The target was an AAA domain-containing protein from Actinomycetes, and the sequence used may represent a single domain of it. The site was formed mainly by helices, with adjoining loops, and the binder was a nanobody (VHH).

Target sequence: MRDGLWWIGGSPCAGKTTVAGRIAGRRGVPVYSCDDAFARHADGGPVLRKVTAMGVGERLAQPVEVQVDDVFALYREEFPLILDDLRDAVDGTVAEGAALLPELLAGIGVPAGRAVWIVPTVDFQVRHYRARAWAHELLAGLDRPDLAFDRWMRRDALFAERVARQARDLGYRVIVADGGPITPWPGESTLARGDGETS

Starting nanobody: QVQLVESGGGLVQPGGSLRLSCAASGIIFGIAFVGWYRQAPGKQRELVARSTSTGIINYADSVKGRFTISRDNDKSTVYLQMNSLKPEDTAVYYCNIEREYEFLDTKEESWGQGTQVTVSS

Predicted structure:
Amino acid sequence: MRDGLWWIGGSPCAGKTTVAGRIAGRRGVPVYSCDDAFARHADGGPVLRKVTAMGVGERLAQPVEVQVDDVFALYREEFPLILDDLRDAVDGTVAEGAALLPELLAGIGVPAGRAVWIVPTVDFQVRHYRARAWAHELLAGLDRPDLAFDRWMRRDALFAERVARQARDLGYRVIVADGGPITPWPGESTLARGDGETS
Amino acid sequence: QVQLVESGGGLVQPGGSLRLSCAASGIIFGIAFVGWYRQAPGKQRELVARSTSTGIINYADSVKGRFTISRDNDKSTVYLQMNSLKPEDTAVYYCNIEREYEFLDTKEESWGQGTQVTVSS
Repeated sequence: MRDGLWWIGGSPCAGKTTVAGRIAGRRGVPVYSCDDAFARHADGGPVLRKVTAMGVGERLAQPVEVQVDDVFALYREEFPLILDDLRDAVDGTVAEGAALLPELLAGIGVPAGRAVWIVPTVDFQVRHYRARAWAHELLAGLDRPDLAFDRWMRRDALFAERVARQARDLGYRVIVADGGPITPWPGESTLARGDGETS
Repeated sequence: QVQLVESGGGLVQPGGSLRLSCAASGIIFGIAFVGWYRQAPGKQRELVARSTSTGIINYADSVKGRFTISRDNDKSTVYLQMNSLKPEDTAVYYCNIEREYEFLDTKEESWGQGTQVTVSS
């Protein structure tokens, strides 16, 4: 299972899906998207249920560190379900998503040469979320949409910082996405263009 | 497993009224975006009415003032009250539910199988 897979973690709005899709397409292998699987997993544990039951306003009103702690916790709950999905994955499948925390991959013995984490610069993150029509729509109707957006950006930036620190401490590679080309593995340079759609 | 079951369609005369219901299961309903779309034969599916999780509502121009979307979170049900029905409202009506979490990069949609509304004299 895990010995034949390639792994791309990181944070939201970092271009993971685009990079995974381009590498998998060139290699002729499938992509497993953690975000696409999330709906099937959202009732799979108490933290998952707690967080997904909150409305966006309630979630973003919490202290930023509490929000990040909860996102780490729900990804820890989700990981066994992700591994179940990957049980019969085609050799060479590229798995991608923020749910793939460095600690979780280290815990199943993923070699450093098989995994990379992609995180955005703060400017790249903010610029791309502001361009997403759905981000505005999601916050419309809150009392203070601008404050909610600011807390969202701070939460995602703190998540990215913690993921990057964890990956480096475990001997994994981190790539910072700023709009230029990135090279996850030798000979596989590509653009990490996150415009909020990631397709 | 999200399941969406539409009901309330049927045959009605011009000027009449219908109330569509969509019962949802397998989802945390109160935080979802909910909507109604319709598709007439030979046409593309089009938005009729949509309500965000925070209560922002959009209607197609052709139904404003005649149709009302509402939801009952306790019953996990979204409704479409259709008044002053016209022959051009004839279509299959589909319930749509969107789940959007700001900590993910994608959103997910679920669709019902549809309920026929026919407006004819």

Every structure and effect described here was computed by a predictive model rather than measured. Residues are numbered sequentially along each chain, not by an antibody scheme. Each design was made from, and compared with, the best one so far, called the incumbent.

## Design 1: A shorter acid

Per the model, binding after E102->D moved sharply downward relative to the starting nanobody. In CDR3, E102 had formed salt bridges with target R59 and R155, lain against V56, L60 and W152, and made a backbone hydrogen bond to W152. The variant could not be placed reliably on the target. Aspartate keeps the charge but is one methylene shorter, which suggested that reach mattered here.

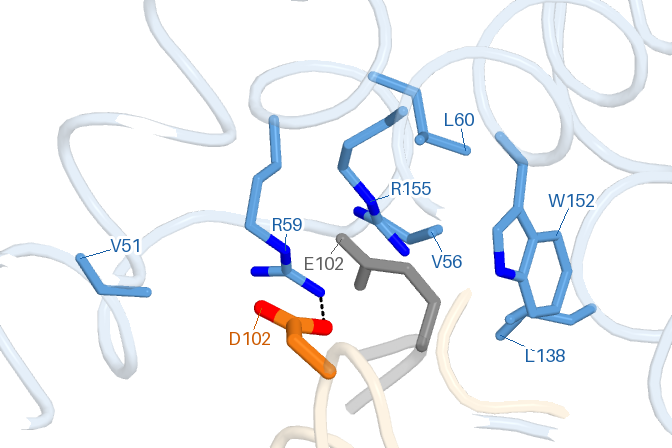
E102->D near target V56, R59, L60, W152 and R155, with the old side chain gray, the new one orange and target residues blue. The close-ups each come from a single predicted structure, whose polar contacts are dashed; some don't hold up in repeat predictions, and the text doesn't count them.

## Design 2: Charges in CDR3

The predicted effect of Y101->D/E102->K/D105->A was much weaker binding, with no dependable pose. Binder Y101 had rested on target F38 and T52, while binder D105 had paired with target K16 and R132. The mutations removed that ring and that acid and put a positive charge where E102 had met arginines. Any of these could have contributed.

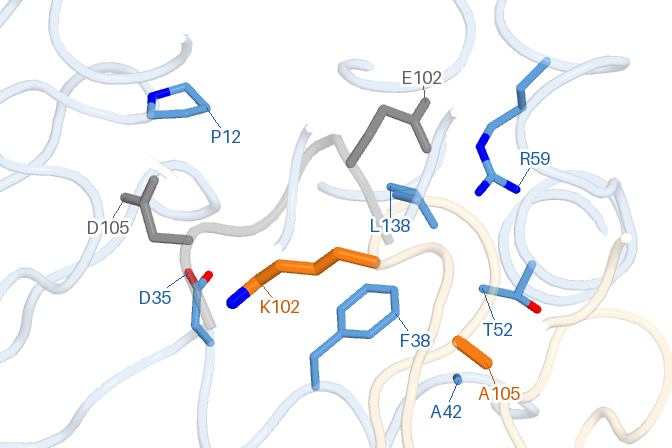
E102->K/D105->A overlaid on the earlier pose, with target P12, D35, F38 and R59.

## Design 3: CDR2 and position 105

Binding under R50->Y/I56->L/D105->S was predicted to be severely impaired. Binder R50 had formed a salt bridge with target E137, and binder I56 had lain against target A140 and G141. Neither tyrosine nor serine can sustain a salt bridge, a plausible cost, although the variant's placement was too uncertain to show new contacts.

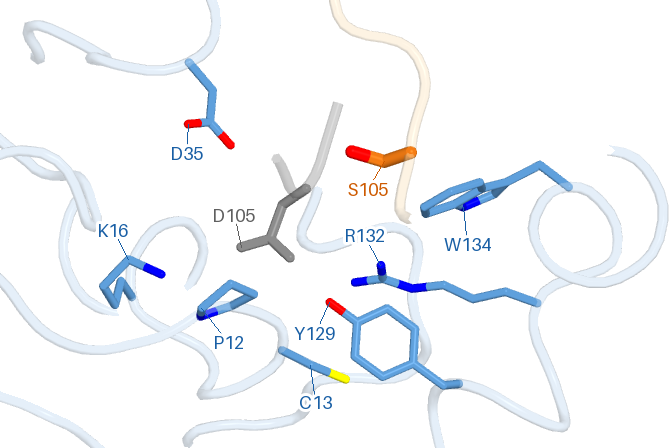
D105->S superimposed on the earlier pose, with target P12, C13, K16, D35 and R132.

## Design 4: Methionine in CDR1

Modelled binding after F33->M fell far below that of the incumbent, still the starting nanobody. The ring of binder F33 had pressed against target E137 and L138. No convincing complex emerged with methionine, perhaps because a flexible chain could not replace a broad, rigid face against this helix.

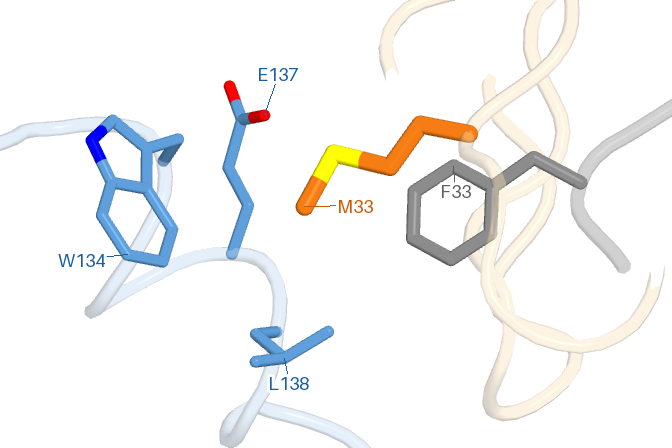
F33->M beside target W134, E137 and L138.

## Design 5: Charge reversal at position 100

The expected effect of E100->R was stronger binding, and this design became the incumbent. Binder E100 had sat close to the similarly charged target E137. Arginine removed that pairing and lay against target W134, so relief of repulsion and new packing may both have helped. Meanwhile, a hydrogen bond from binder T54 shifted from the backbone of target A140 to that of G141.

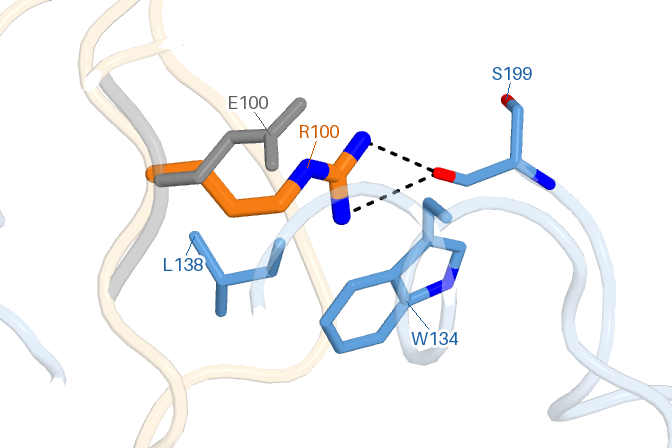
E100->R with target W134 and L138.

## Design 6: Glycine at position 50

Binding under R50->G was impaired in the prediction, so R50 stayed. Glycine lost the salt bridge to target E137 and made no lasting contact of its own. Binder F33 also lost its packing against target E137 and L138, and binder T52 no longer met E137. The arginine thus seemed to support its neighbours as well as supply a complementary charge.

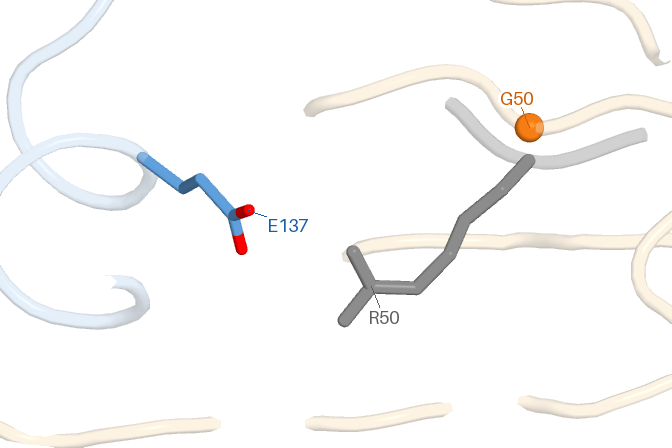
R50->G with target E137.

## Design 7: A mutation in each CDR

According to the model, I31->F/I57->T/R100->E moved binding steeply downward. Binder F31 lay against target A53, M54 and G55, which isoleucine had only grazed, and position 57 made no consistent contact in either form. Binder E100 still touched target W134, but binder T54 and T106 lost their packing with target L142 and D35, respectively. Restoring the acid probably contributed, given Design 5, though its share could not be separated.

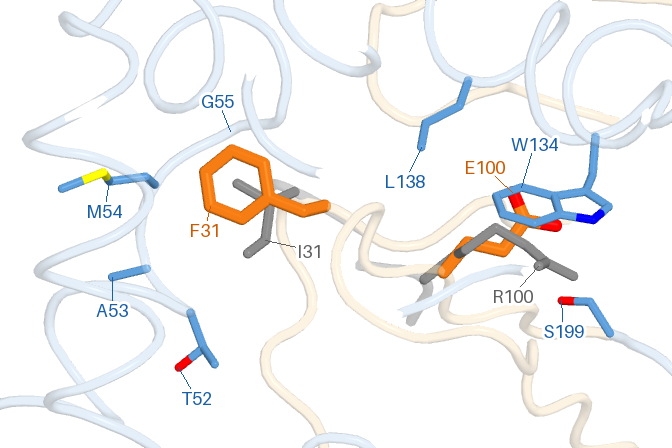
I31->F/R100->E with target A53, M54, G55 and W134.

## Design 8: Size and charge in CDR3

The computed effect of Y101->V/L104->G/D105->R was far weaker binding, and the pose was unresolved. Binder L104 had touched target D35 and F38, so both smaller residues withdrew packing surface from F38. Arginine at binder position 105 might also have been repelled by target K16 and R132, the aspartate's former partners.

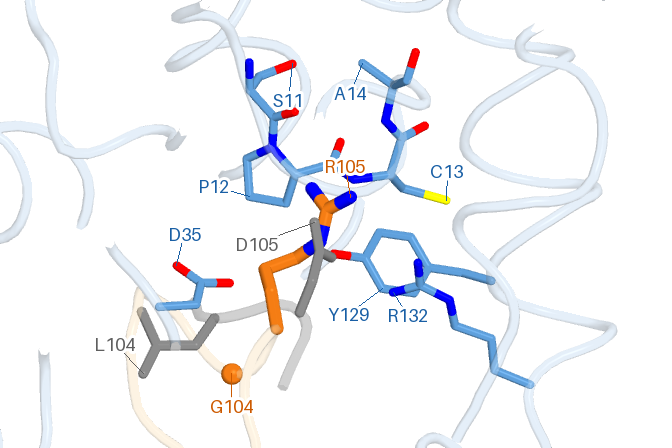
L104->G/D105->R laid onto the earlier pose, with target P12, D35, Y129 and R132.

## Design 9: Two leucines and an aspartate

Binding under F33->L/T52->D/Y101->L was expected to be greatly impaired. The binder gave up rings that had met target L138 and F38, and gained an acid where its own T52 had touched target E137. Poorer packing and charge repulsion were reasonable explanations, but there was no trustworthy structure against which to check them.

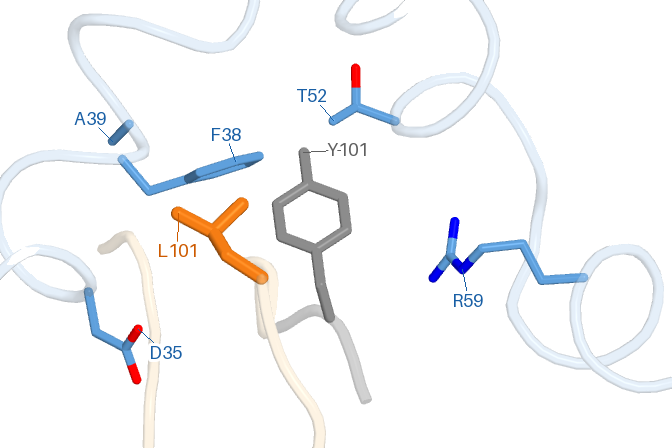
Y101->L overlaid on the earlier pose, with target D35, F38 and T52.

## Design 10: CDR2 and position 104

Per the model, binding after S53->F/T54->N/L104->M dropped far below the incumbent's. Binder S53 had only brushed target L138, while binder T54 had fitted against target G141 and L142 and hydrogen-bonded to the G141 backbone. Added bulk may have crowded this loop, or methionine may have fitted target D35 and F38 less well than leucine. An uncertain pose left the cause open.

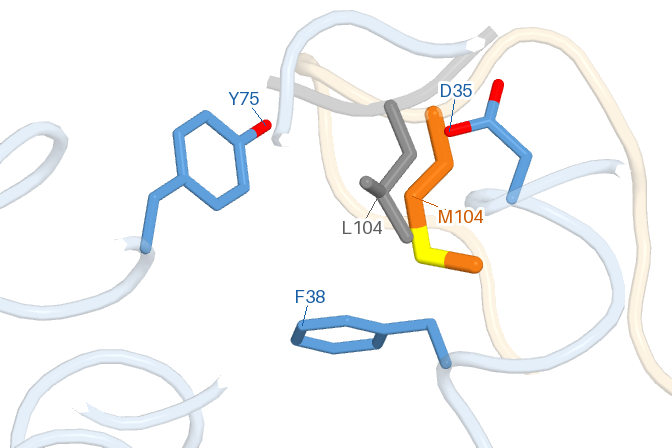
L104->M with target D35, F38 and Y75.

## Design 11: Aromatic exchanges

The predicted consequence of R50->F/Y101->L/F103->Y was much weaker binding, without a settled pose. Binder F103 had nestled among target F38, V51, R59 and L74, a largely nonpolar setting where a hydroxyl could be costly to bury. The binder also lost the R50 charge and the Y101 ring, so tyrosine could not be singled out.

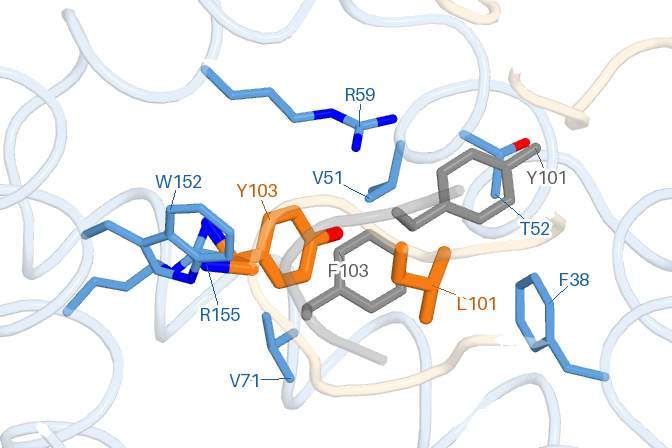
Y101->L/F103->Y with target F38, V51, T52, R59 and V71.

## Design 12: Proline at position 100

Binding under R100->P was modelled as impaired. Proline touched target L138, whereas arginine had met W134. Binder T54 lost its hydrogen bond to target G141 and its contact with L142, and binder T106 no longer lay against target D35. Avoiding an acid was apparently only part of arginine's advantage, and its length, charge or freer backbone may also have counted.

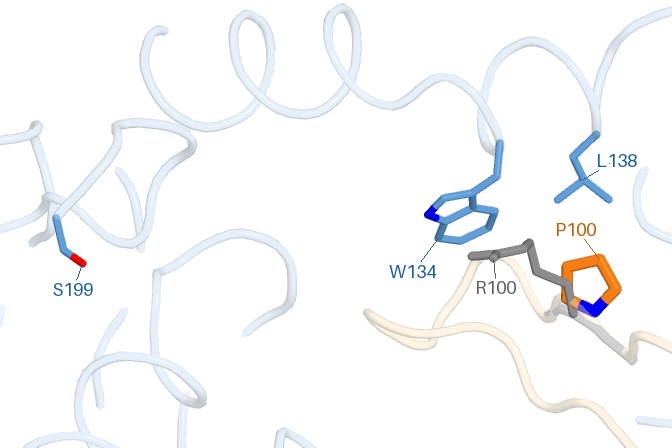
R100->P beside target W134 and L138.

## Design 13: Smaller side chains

Computed binding after R50->A/R99->S/T106->S moved strongly downward. Binder A50 lost the salt bridge to target E137, and binder S99 lost a glancing contact with target A39. Binder S106 replaced packing against target D35 with a backbone hydrogen bond. Although binder R100 now paired with target E137, binder F33 and T52 lost touch with that residue, as in Design 6. This hinted that a salt bridge from elsewhere could not substitute for R50, though the other mutations may have contributed.

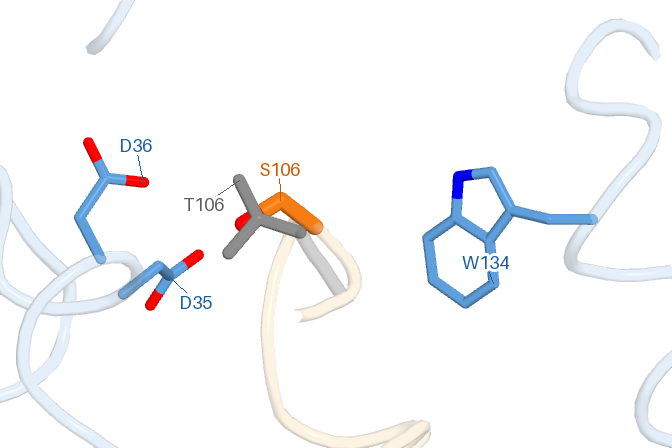
T106->S with target D35, D36 and W134.

## Design 14: Nonpolar substitutions

The expected result of R50->M/E102->I/F103->M was far weaker binding, leaving Design 5 as the incumbent. The binder surrendered the charges that had paired with target E137, R59 and R155, along with its F103 ring. Branched isoleucine may also have lacked reach at position 102, but no reliable pose was available to distinguish these causes.

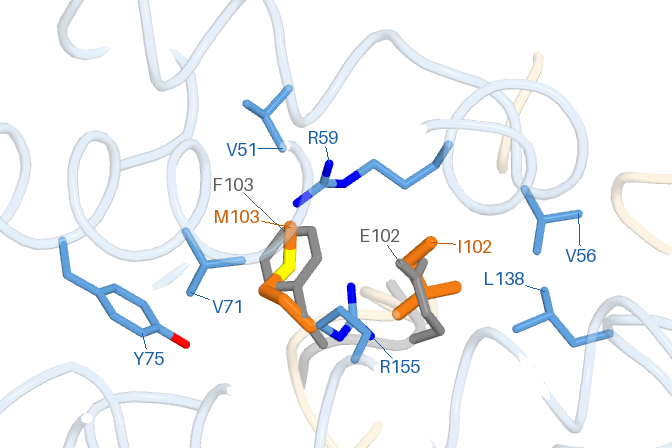
E102->I/F103->M with target V51, V56, R59, Y75 and R155.

## Design 15: CDR1 and CDR3 together

Binding under I31->L/E102->M/L104->N was predicted to be improved, and all three mutations were kept. Binder L31 settled against target A53 and M54, where isoleucine had made only light contact. Binder M102 gave up the salt bridges but lay among target V56, L60, L138 and W152, with backbone hydrogen bonds to W152 and R155. A long, unbranched, nonpolar chain plausibly suited this pocket. Binder N104 retained contact with target D35 but not F38.

Nearby, binder F103 exchanged target R59 for Y75, and binder R99 and T106 gained hydrogen bonds to the backbones of target T52 and D35, respectively. Binder T52 and T54 lost their respective contacts with target E137 and L142. None of the three mutations was tested alone, so the gain belonged to the combination.

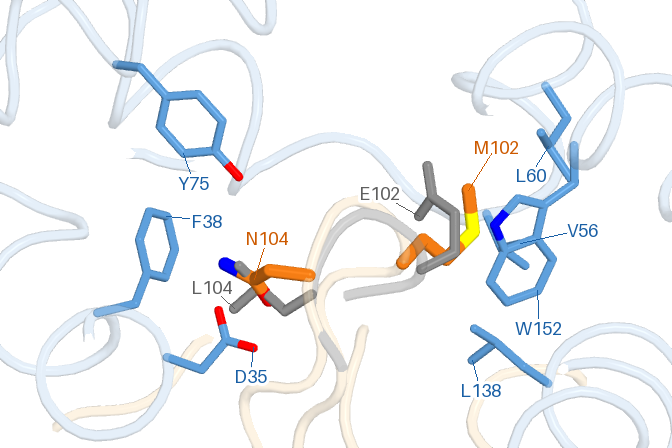
E102->M/L104->N with target D35, V56, L60, L138 and W152.

## What the predictions favored

Design 15 was the best overall, carrying I31->L/E100->R/E102->M/L104->N. Its interface was modelled with confidence, and its predicted binding was far stronger than that of the start.

Final nanobody: QVQLVESGGGLVQPGGSLRLSCAASGIIFGLAFVGWYRQAPGKQRELVARSTSTGIINYADSVKGRFTISRDNDKSTVYLQMNSLKPEDTAVYYCNIERRYMFNDTKEESWGQGTQVTVSS

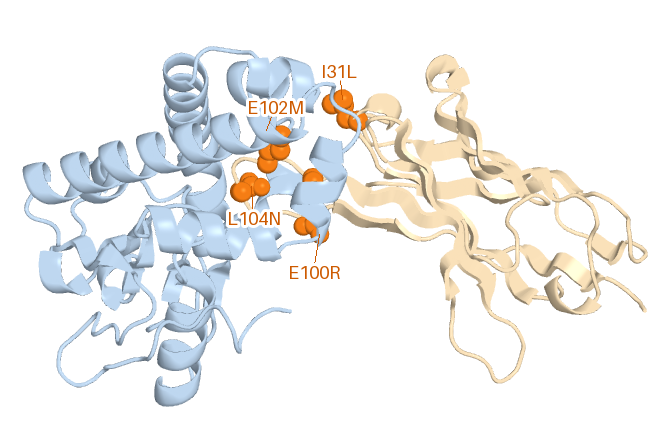
The whole final complex, with the target pale blue, the binder pale orange and the side chains that differ from the start as orange spheres.

The predictions favored an interface centred on a hydrophobic stretch of CDR3: aromatic Y101 and F103 around target F38, and a long side chain at 102 reaching target V56, L60 and W152. Around it they favored binder R100 against target W134 and binder D105 paired with target R132, with L31 and N104 accompanying M102. The case for Y101, F103 and D105 rested on contacts and combined mutations. Single mutations gave firmer support for a second patch, where binder R50 paired with target E137 and the F33 ring covered E137 and L138.

The changes to avoid, by these predictions, were an acid or proline at binder position 100, a shortened acid at 102, and removal of the R50 side chain or the F33 ring. Every combination that replaced Y101, F103 or D105 also fared far worse, making these residues prudent to retain.